Interviewer: Which surface of the target does the binder cover?

Designer: A patch of strands and loops near the C-terminus of a Streptomyces Uma2 family endonuclease, mixing exposed backbone, prolines and acidic side chains. Nothing here is measured: structures and effects on binding all come from a model.

Interviewer: The target is: MSPTPRGKHVGTIRRLRRQLESRLPSGTAAYEVTSVGMPDDPDDYATPDLVLLPDEWDEGDAWLADPADAVLAGEAISQSEKARDIGQKDGWYAVAGVAALLVIDPRHGTWAPYARPESGSYQERSGGKFGEDVPLPEPPALVVATDSFPRYGTGAVG

The starting minibinder, our first reference, is: MKEVTFEELLKYKDSGQDVEFTWNGGKMSYPFSKKGHEPNDEYLAFFEKNKDKIKFFLRKRKRR

Computed backbone of the complex, before any changes:
Amino acid sequence: MSPTPRGKHVGTIRRLRRQLESRLPSGTAAYEVTSVGMPDDPDDYATPDLVLLPDEWDEGDAWLADPADAVLAGEAISQSEKARDIGQKDGWYAVAGVAALLVIDPRHGTWAPYARPESGSYQERSGGKFGEDVPLPEPPALVVATDSFPRYGTGAVG
Amino acid sequence: MKEVTFEELLKYKDSGQDVEFTWNGGKMSYPFSKKGHEPNDEYLAFFEKNKDKIKFFLRKRKRR
């Protein structure tokens, strides 16, 4: 795990989870800080801030979730994260075959859903600013409000 | 792919028709009404609320 996240980072994830939690389809649950493995390499994994997995996952003993079971991964960009590192994250999730990725950037007040991983990249994406609705892909096909999502301080982080 | 108005899109509610739509310059897909699921009603509300900013396209059924 990287350095301890700031309050606004965890607050972003909390607000996202609150909107999803009671509206998820039956058999699907939201998990925070839960690792997802690369299919052919157990030493290659990502730990999204949020991931939607089957309910029964929390009844097992595994540490790595199967990316084929991950309906959506959610990532909130930390204040210190560099743009190059962000671009590599969506590539990783697409190669792993995670069905959808939502990236939320409190630095700039932006969001981007990605969907339909094929040949190592997501074929569909959108994006927008806080205050606009986020249409999540199917599944879960929910709409997320972002008007309450916090912004980091002065913006620019060097 | 055939562009349709929001009003034309409503003819396909509960049909299982895939819809592609633009949002903020990006493109997304939505299987319009897959099983009478509540998310279909939520997405329809999102479409209606933002129809002036969205272009809707009927996605051709997969050939073959």

True or false: with W23E and K27D, the binder is predicted to bind less well than the reference.

Designer: True, far less well, with no reliable pose. Binder W23 ordinarily rests on target W111 and P135, while K27 pairs backbones with target R125. Removing a large ring and adding acids beside an acidic surface could both hurt.

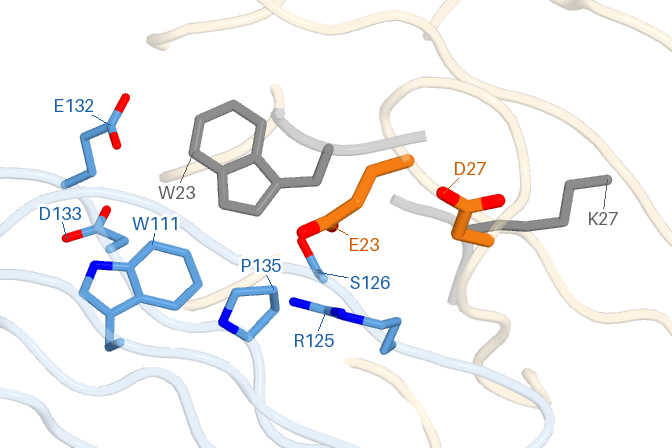
W23E and K27D overlaid on the reference pose near target W111, R125 and P135, with old side chains gray, new ones orange and target residues blue. The close-ups each come from a single predicted structure, whose polar contacts are dashed; the discussion ignores those that don't recur across predictions.

Interviewer: Are K27R, P39L and F46Q together deleterious to binding?

Designer: Yes, severely, by prediction; no convincing complex forms. In the reference, P39 has no stable contact and K27 binds through its backbone. I suspect F46, whose ring lies against target D133 and P135, but the changes aren't separated.

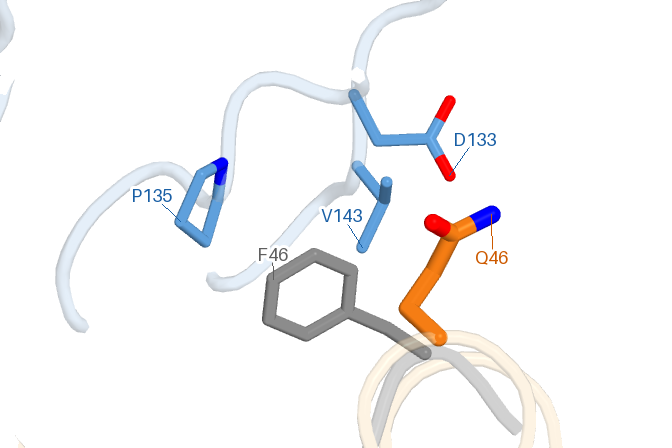
F46Q overlaid on the reference pose near target D133, P135 and V143.

Interviewer: Suppose someone swapped in F21R, N24E and E42Y. An upgrade?

Designer: No, a large predicted downgrade, leaving the pose uncertain. In the reference, F21 covers target P135, N24 hydrogen-bonds to target G127 and E132, and E42 forms a salt bridge with target R23. Charges probably suit the first two sites poorly.

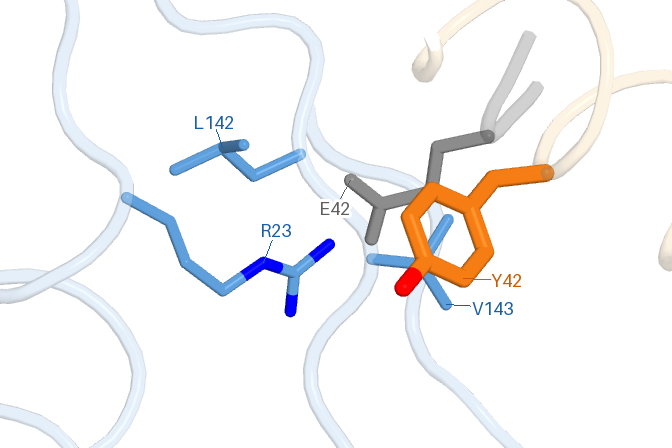
E42Y with target R23, L142 and V143.

Interviewer: Do P39K and A45R damage the interface?

Designer: No, predicted binding holds about level, and the reference stays. Neither helix position had a lasting contact. Now K39 only grazes target P140 and A141, and R45 still finds no partner.

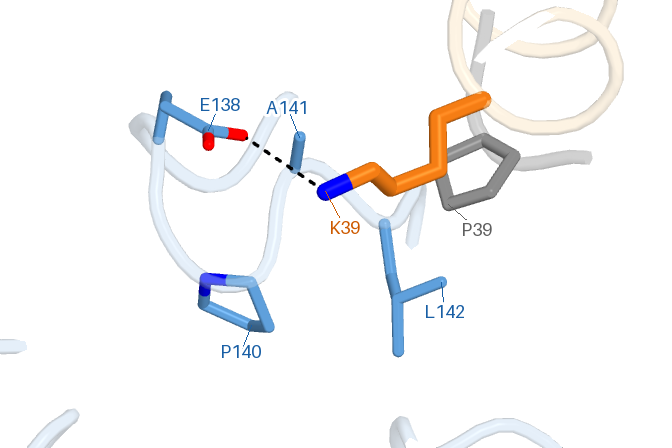
P39K with target E138, P140, A141 and L142.

Interviewer: Is the pair P39S and Y43F neutral for binding?

Designer: No, it's predicted to be beneficial, and becomes the reference. S39 settles against target A141. Y43 touched target P135, A141 and V143 and hydrogen-bonded to the L136 backbone. F43 gives up that bond but adds packing against L136, P137 and L142. A plain ring may fit this nonpolar patch better, though serine could contribute.

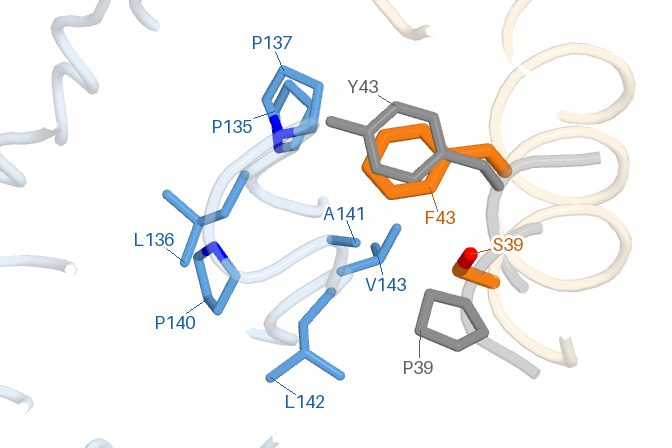
Y43F and P39S with target P135, L136, P137, A141, L142 and V143.

Interviewer: How does a variant with D14N and D41A fare?

Designer: Worse, in the model. Neither position holds the target before or after. Elsewhere, binder W23, M28 and R59 lose contacts with target E132, R125 and E124, respectively, so the effect seems indirect.

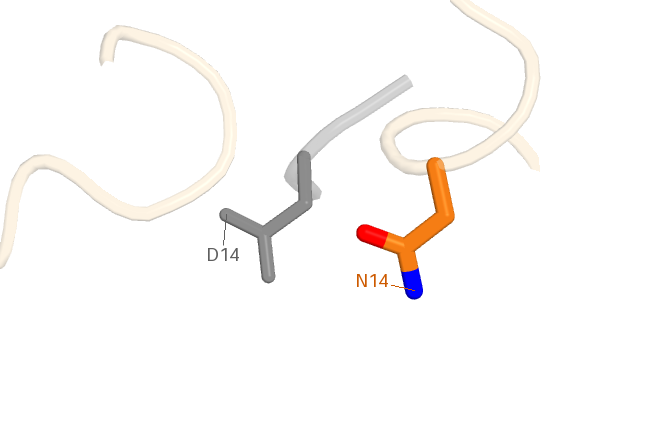
D14N, with no target residue close enough to draw.

Interviewer: True or false: with E42D and K62E, the binder falls behind the reference.

Designer: False; it's expected to bind about as well, so the reference stands. The shorter D42 keeps the bridge to target R23 but loses E42's contacts with L142 and V143. A new bridge from binder E38 to target R23 may compensate. Position 62 stays unengaged.

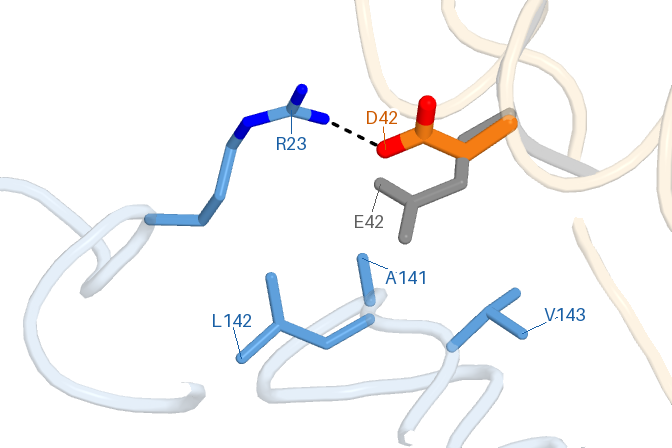
E42D with target R23, A141, L142 and V143.

Interviewer: Are K49M and R59K deleterious?

Designer: Yes, heavily so in the prediction, with no dependable pose. Methionine cannot replace K49's salt bridge to target D133. R59 bridges to target E124 while lying near the positive R116, and lysine keeps its charge. That makes K49M the likelier cause, though unproven.

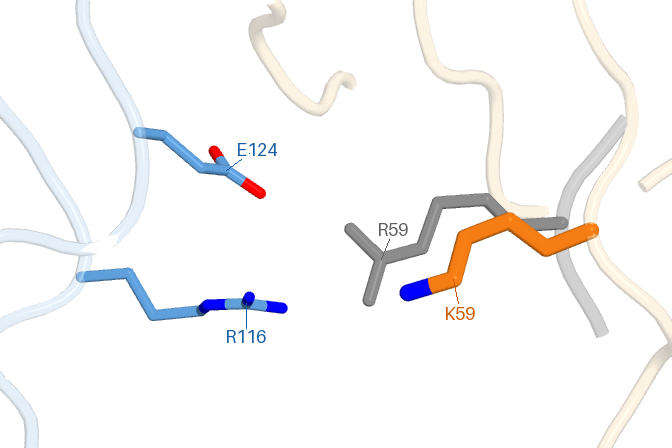
R59K overlaid on the reference pose near target R116 and E124.

Interviewer: Would F21W, W23Y and K27Y be an upgrade?

Designer: No, a modelled downgrade. W21 still covers target P135, and Y27 keeps the R125 pairing while adding a hydrogen bond to the target's Q123 backbone. But Y23 retains only target W111, losing E132, P135 and the backbone bond to S126. Perhaps the smaller ring cannot span that site.

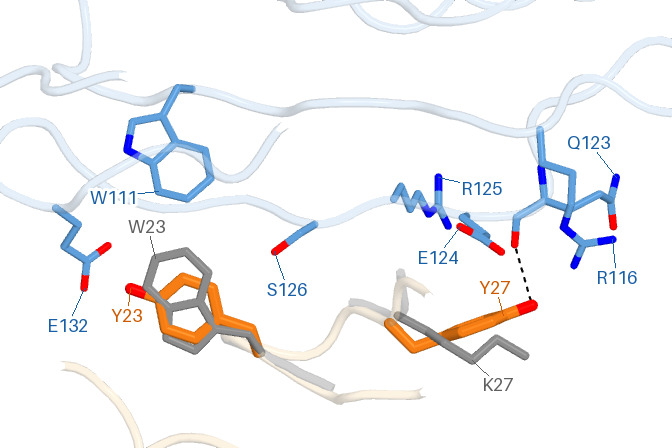
W23Y and K27Y with target W111, Q123, R125, S126 and E132.

Interviewer: Does D41A alone damage the interface?

Designer: Yes, predicted binding suffers. Neither side chain makes steady contact with the target. Binder M28 again loses target R125, while W23 gains a hydrogen bond to the target's D133 backbone. The contacts offer no clear explanation, but this change could account for the earlier drop with D14N.

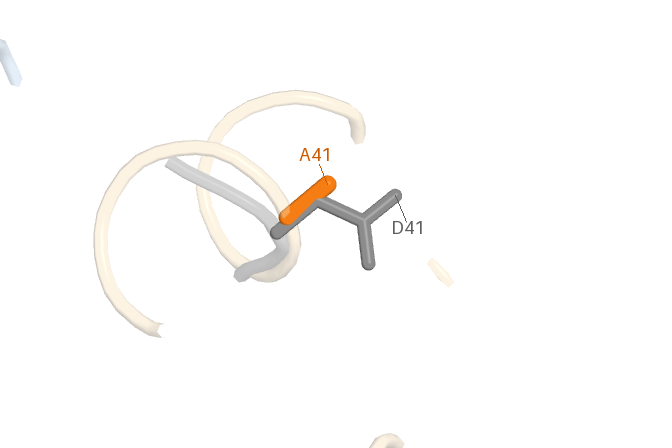
D41A, with no target residue close enough to draw.

Interviewer: Is the combination of E20L, P31E and E42I neutral?

Designer: No, it's computed to be beneficial, and all three enter the reference. L20 brushes target E124, where E20 had no firm contact, and E31 loses proline's contact with target E138. I42 packs against target V143 but gives up the R23 bridge, the L142 contact and a hydrogen bond to V143's backbone. Isoleucine suits a valine neighbour, but these contacts don't really explain the gain.

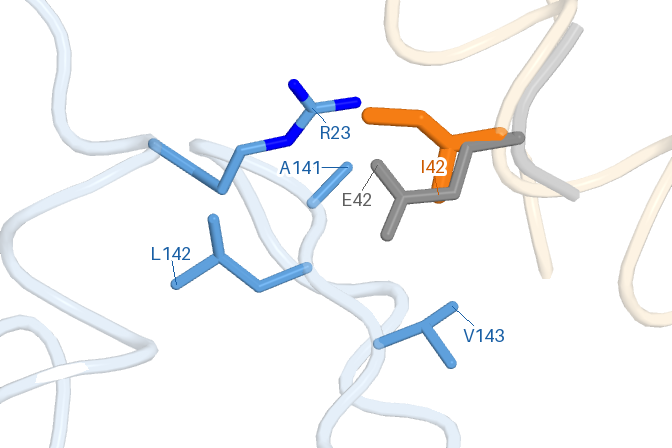
E42I with target R23, A141, L142 and V143.

Interviewer: How does the variant with Y30M and F46I compare?

Designer: It's predicted to fare far worse, without a trustworthy pose. In the reference, Y30 lies on target P137 and A141, and F46 on target D133, P135 and V143. Flat rings stack well on prolines, and this round removes both rings.

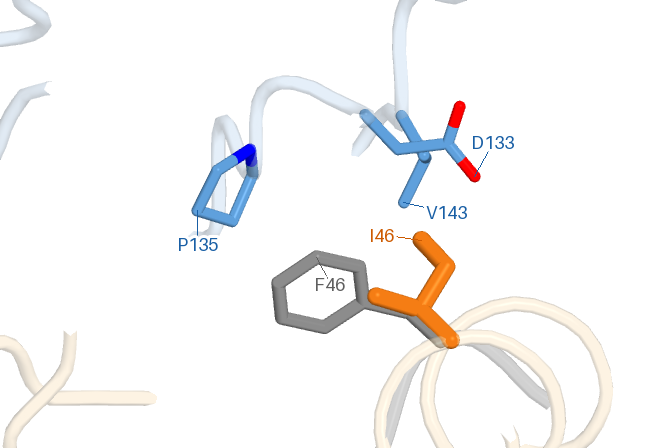
F46I overlaid on the reference pose near target D133, P135 and V143.

Interviewer: True or false: W23Y, S29P and I42A leave the binder weaker than the reference.

Designer: True, much weaker by prediction, and its placement is unresolved. S29 normally hydrogen-bonds to target E124 through backbone and side chain; proline has neither the amide hydrogen nor the hydroxyl. The other changes shrink side chains resting on target W111 and V143, so all three may contribute.

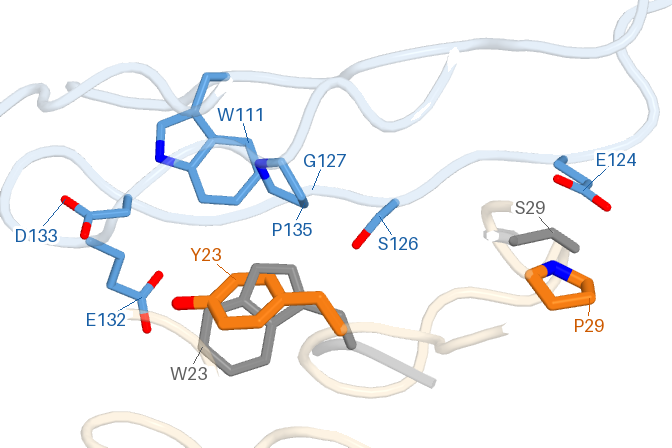
W23Y and S29P overlaid on the reference pose near target W111, E124, S126 and P135.

Interviewer: Is M28Y deleterious?

Designer: Yes, the model says so. M28 fits against target P113, R125, S126 and P137. Tyrosine keeps the last two and reaches P135, but loses P113 and R125. Binder W23 also loses target W111 and its bond to S126, suggesting that the rigid ring crowds its neighbours.

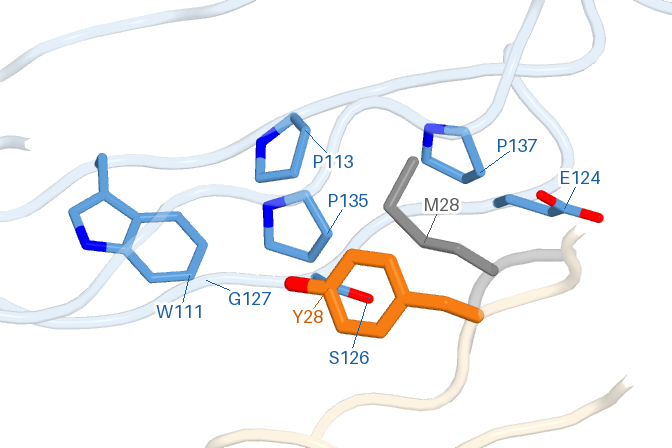
M28Y with target W111, P113, S126, P135 and P137.

Interviewer: Suppose we swap in K27S, M28I and S29H. An upgrade?

Designer: No, a steep predicted downgrade. The backbone bonds to target R125 and E124 disappear, S27 and H29 only skim the surface, and I28 keeps just target P137. The binder's second strand appears to peel away.

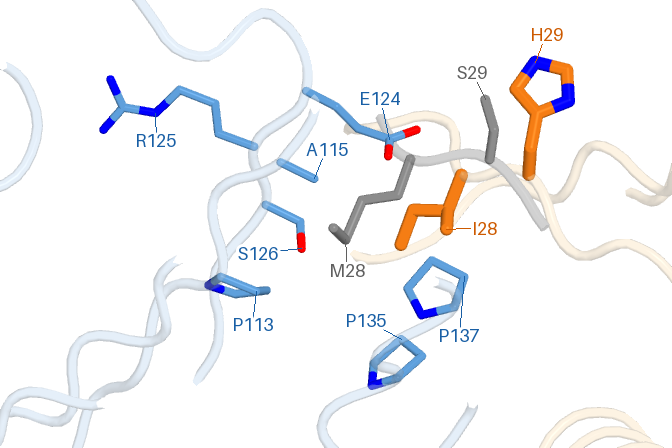
M28I and S29H with target P113, E124, R125, S126 and P137.

Interviewer: Does R59I damage the interface?

Designer: No, predicted binding benefits, and this becomes the reference. I59 has no steady contact, so both the bridge to target E124 and the repulsion from target R116 go. Binder R61 now packs against R116 and bridges to target E138, while K62 forms a backbone hydrogen bond to R116. Removing one positive charge may let the tail settle there.

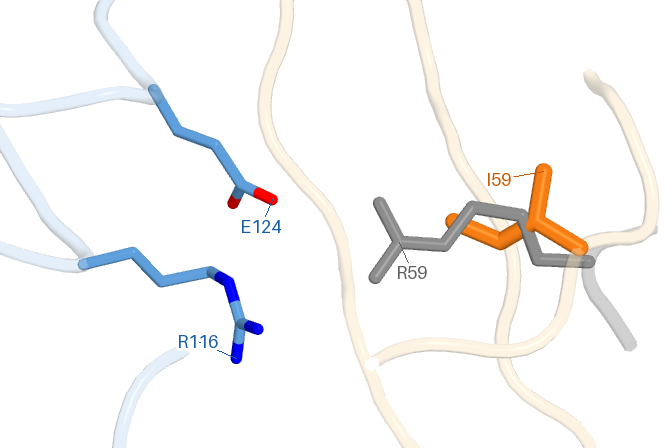
R59I with target R116 and E124.

Interviewer: Which design is best overall?

Designer: That one, carrying E20L, P31E, P39S, E42I, Y43F and R59I. It has a confidently modelled interface and is predicted to bind far better than the start: MKEVTFEELLKYKDSGQDVLFTWNGGKMSYEFSKKGHESNDIFLAFFEKNKDKIKFFLIKRKRR

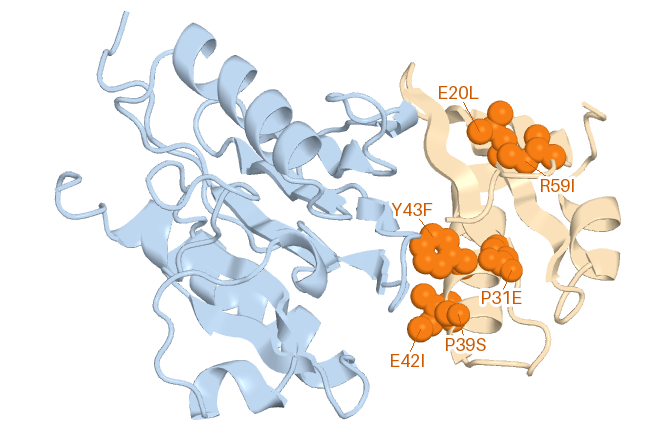
The final complex, with the target pale blue, the binder pale orange and changed side chains as orange spheres.

Interviewer: What does this target want from a binder?

Designer: The predictions favor nonpolar cover over target P135, P137 and V143, supplied by aromatic rings at binder 21, 30, 43 and 46, with isoleucine alongside at 42. They favor tryptophan at 23 against target W111, flexible methionine at 28, and backbone bonds from 27 and 29 to target R125 and E124. Around that core, binder N24 and K53 meet target E132, K49 meets D133, and R61 meets E138.

They disfavor shrinking the core rings, tyrosine at 28, proline in the pairing strand, and alanine at 41 despite its lack of contact. At 59, uncharged isoleucine is preferred to arginine, even at the cost of a salt bridge. Many of these preferences come from grouped changes, so those at 28, 41 and 59, each tested alone, are the best supported.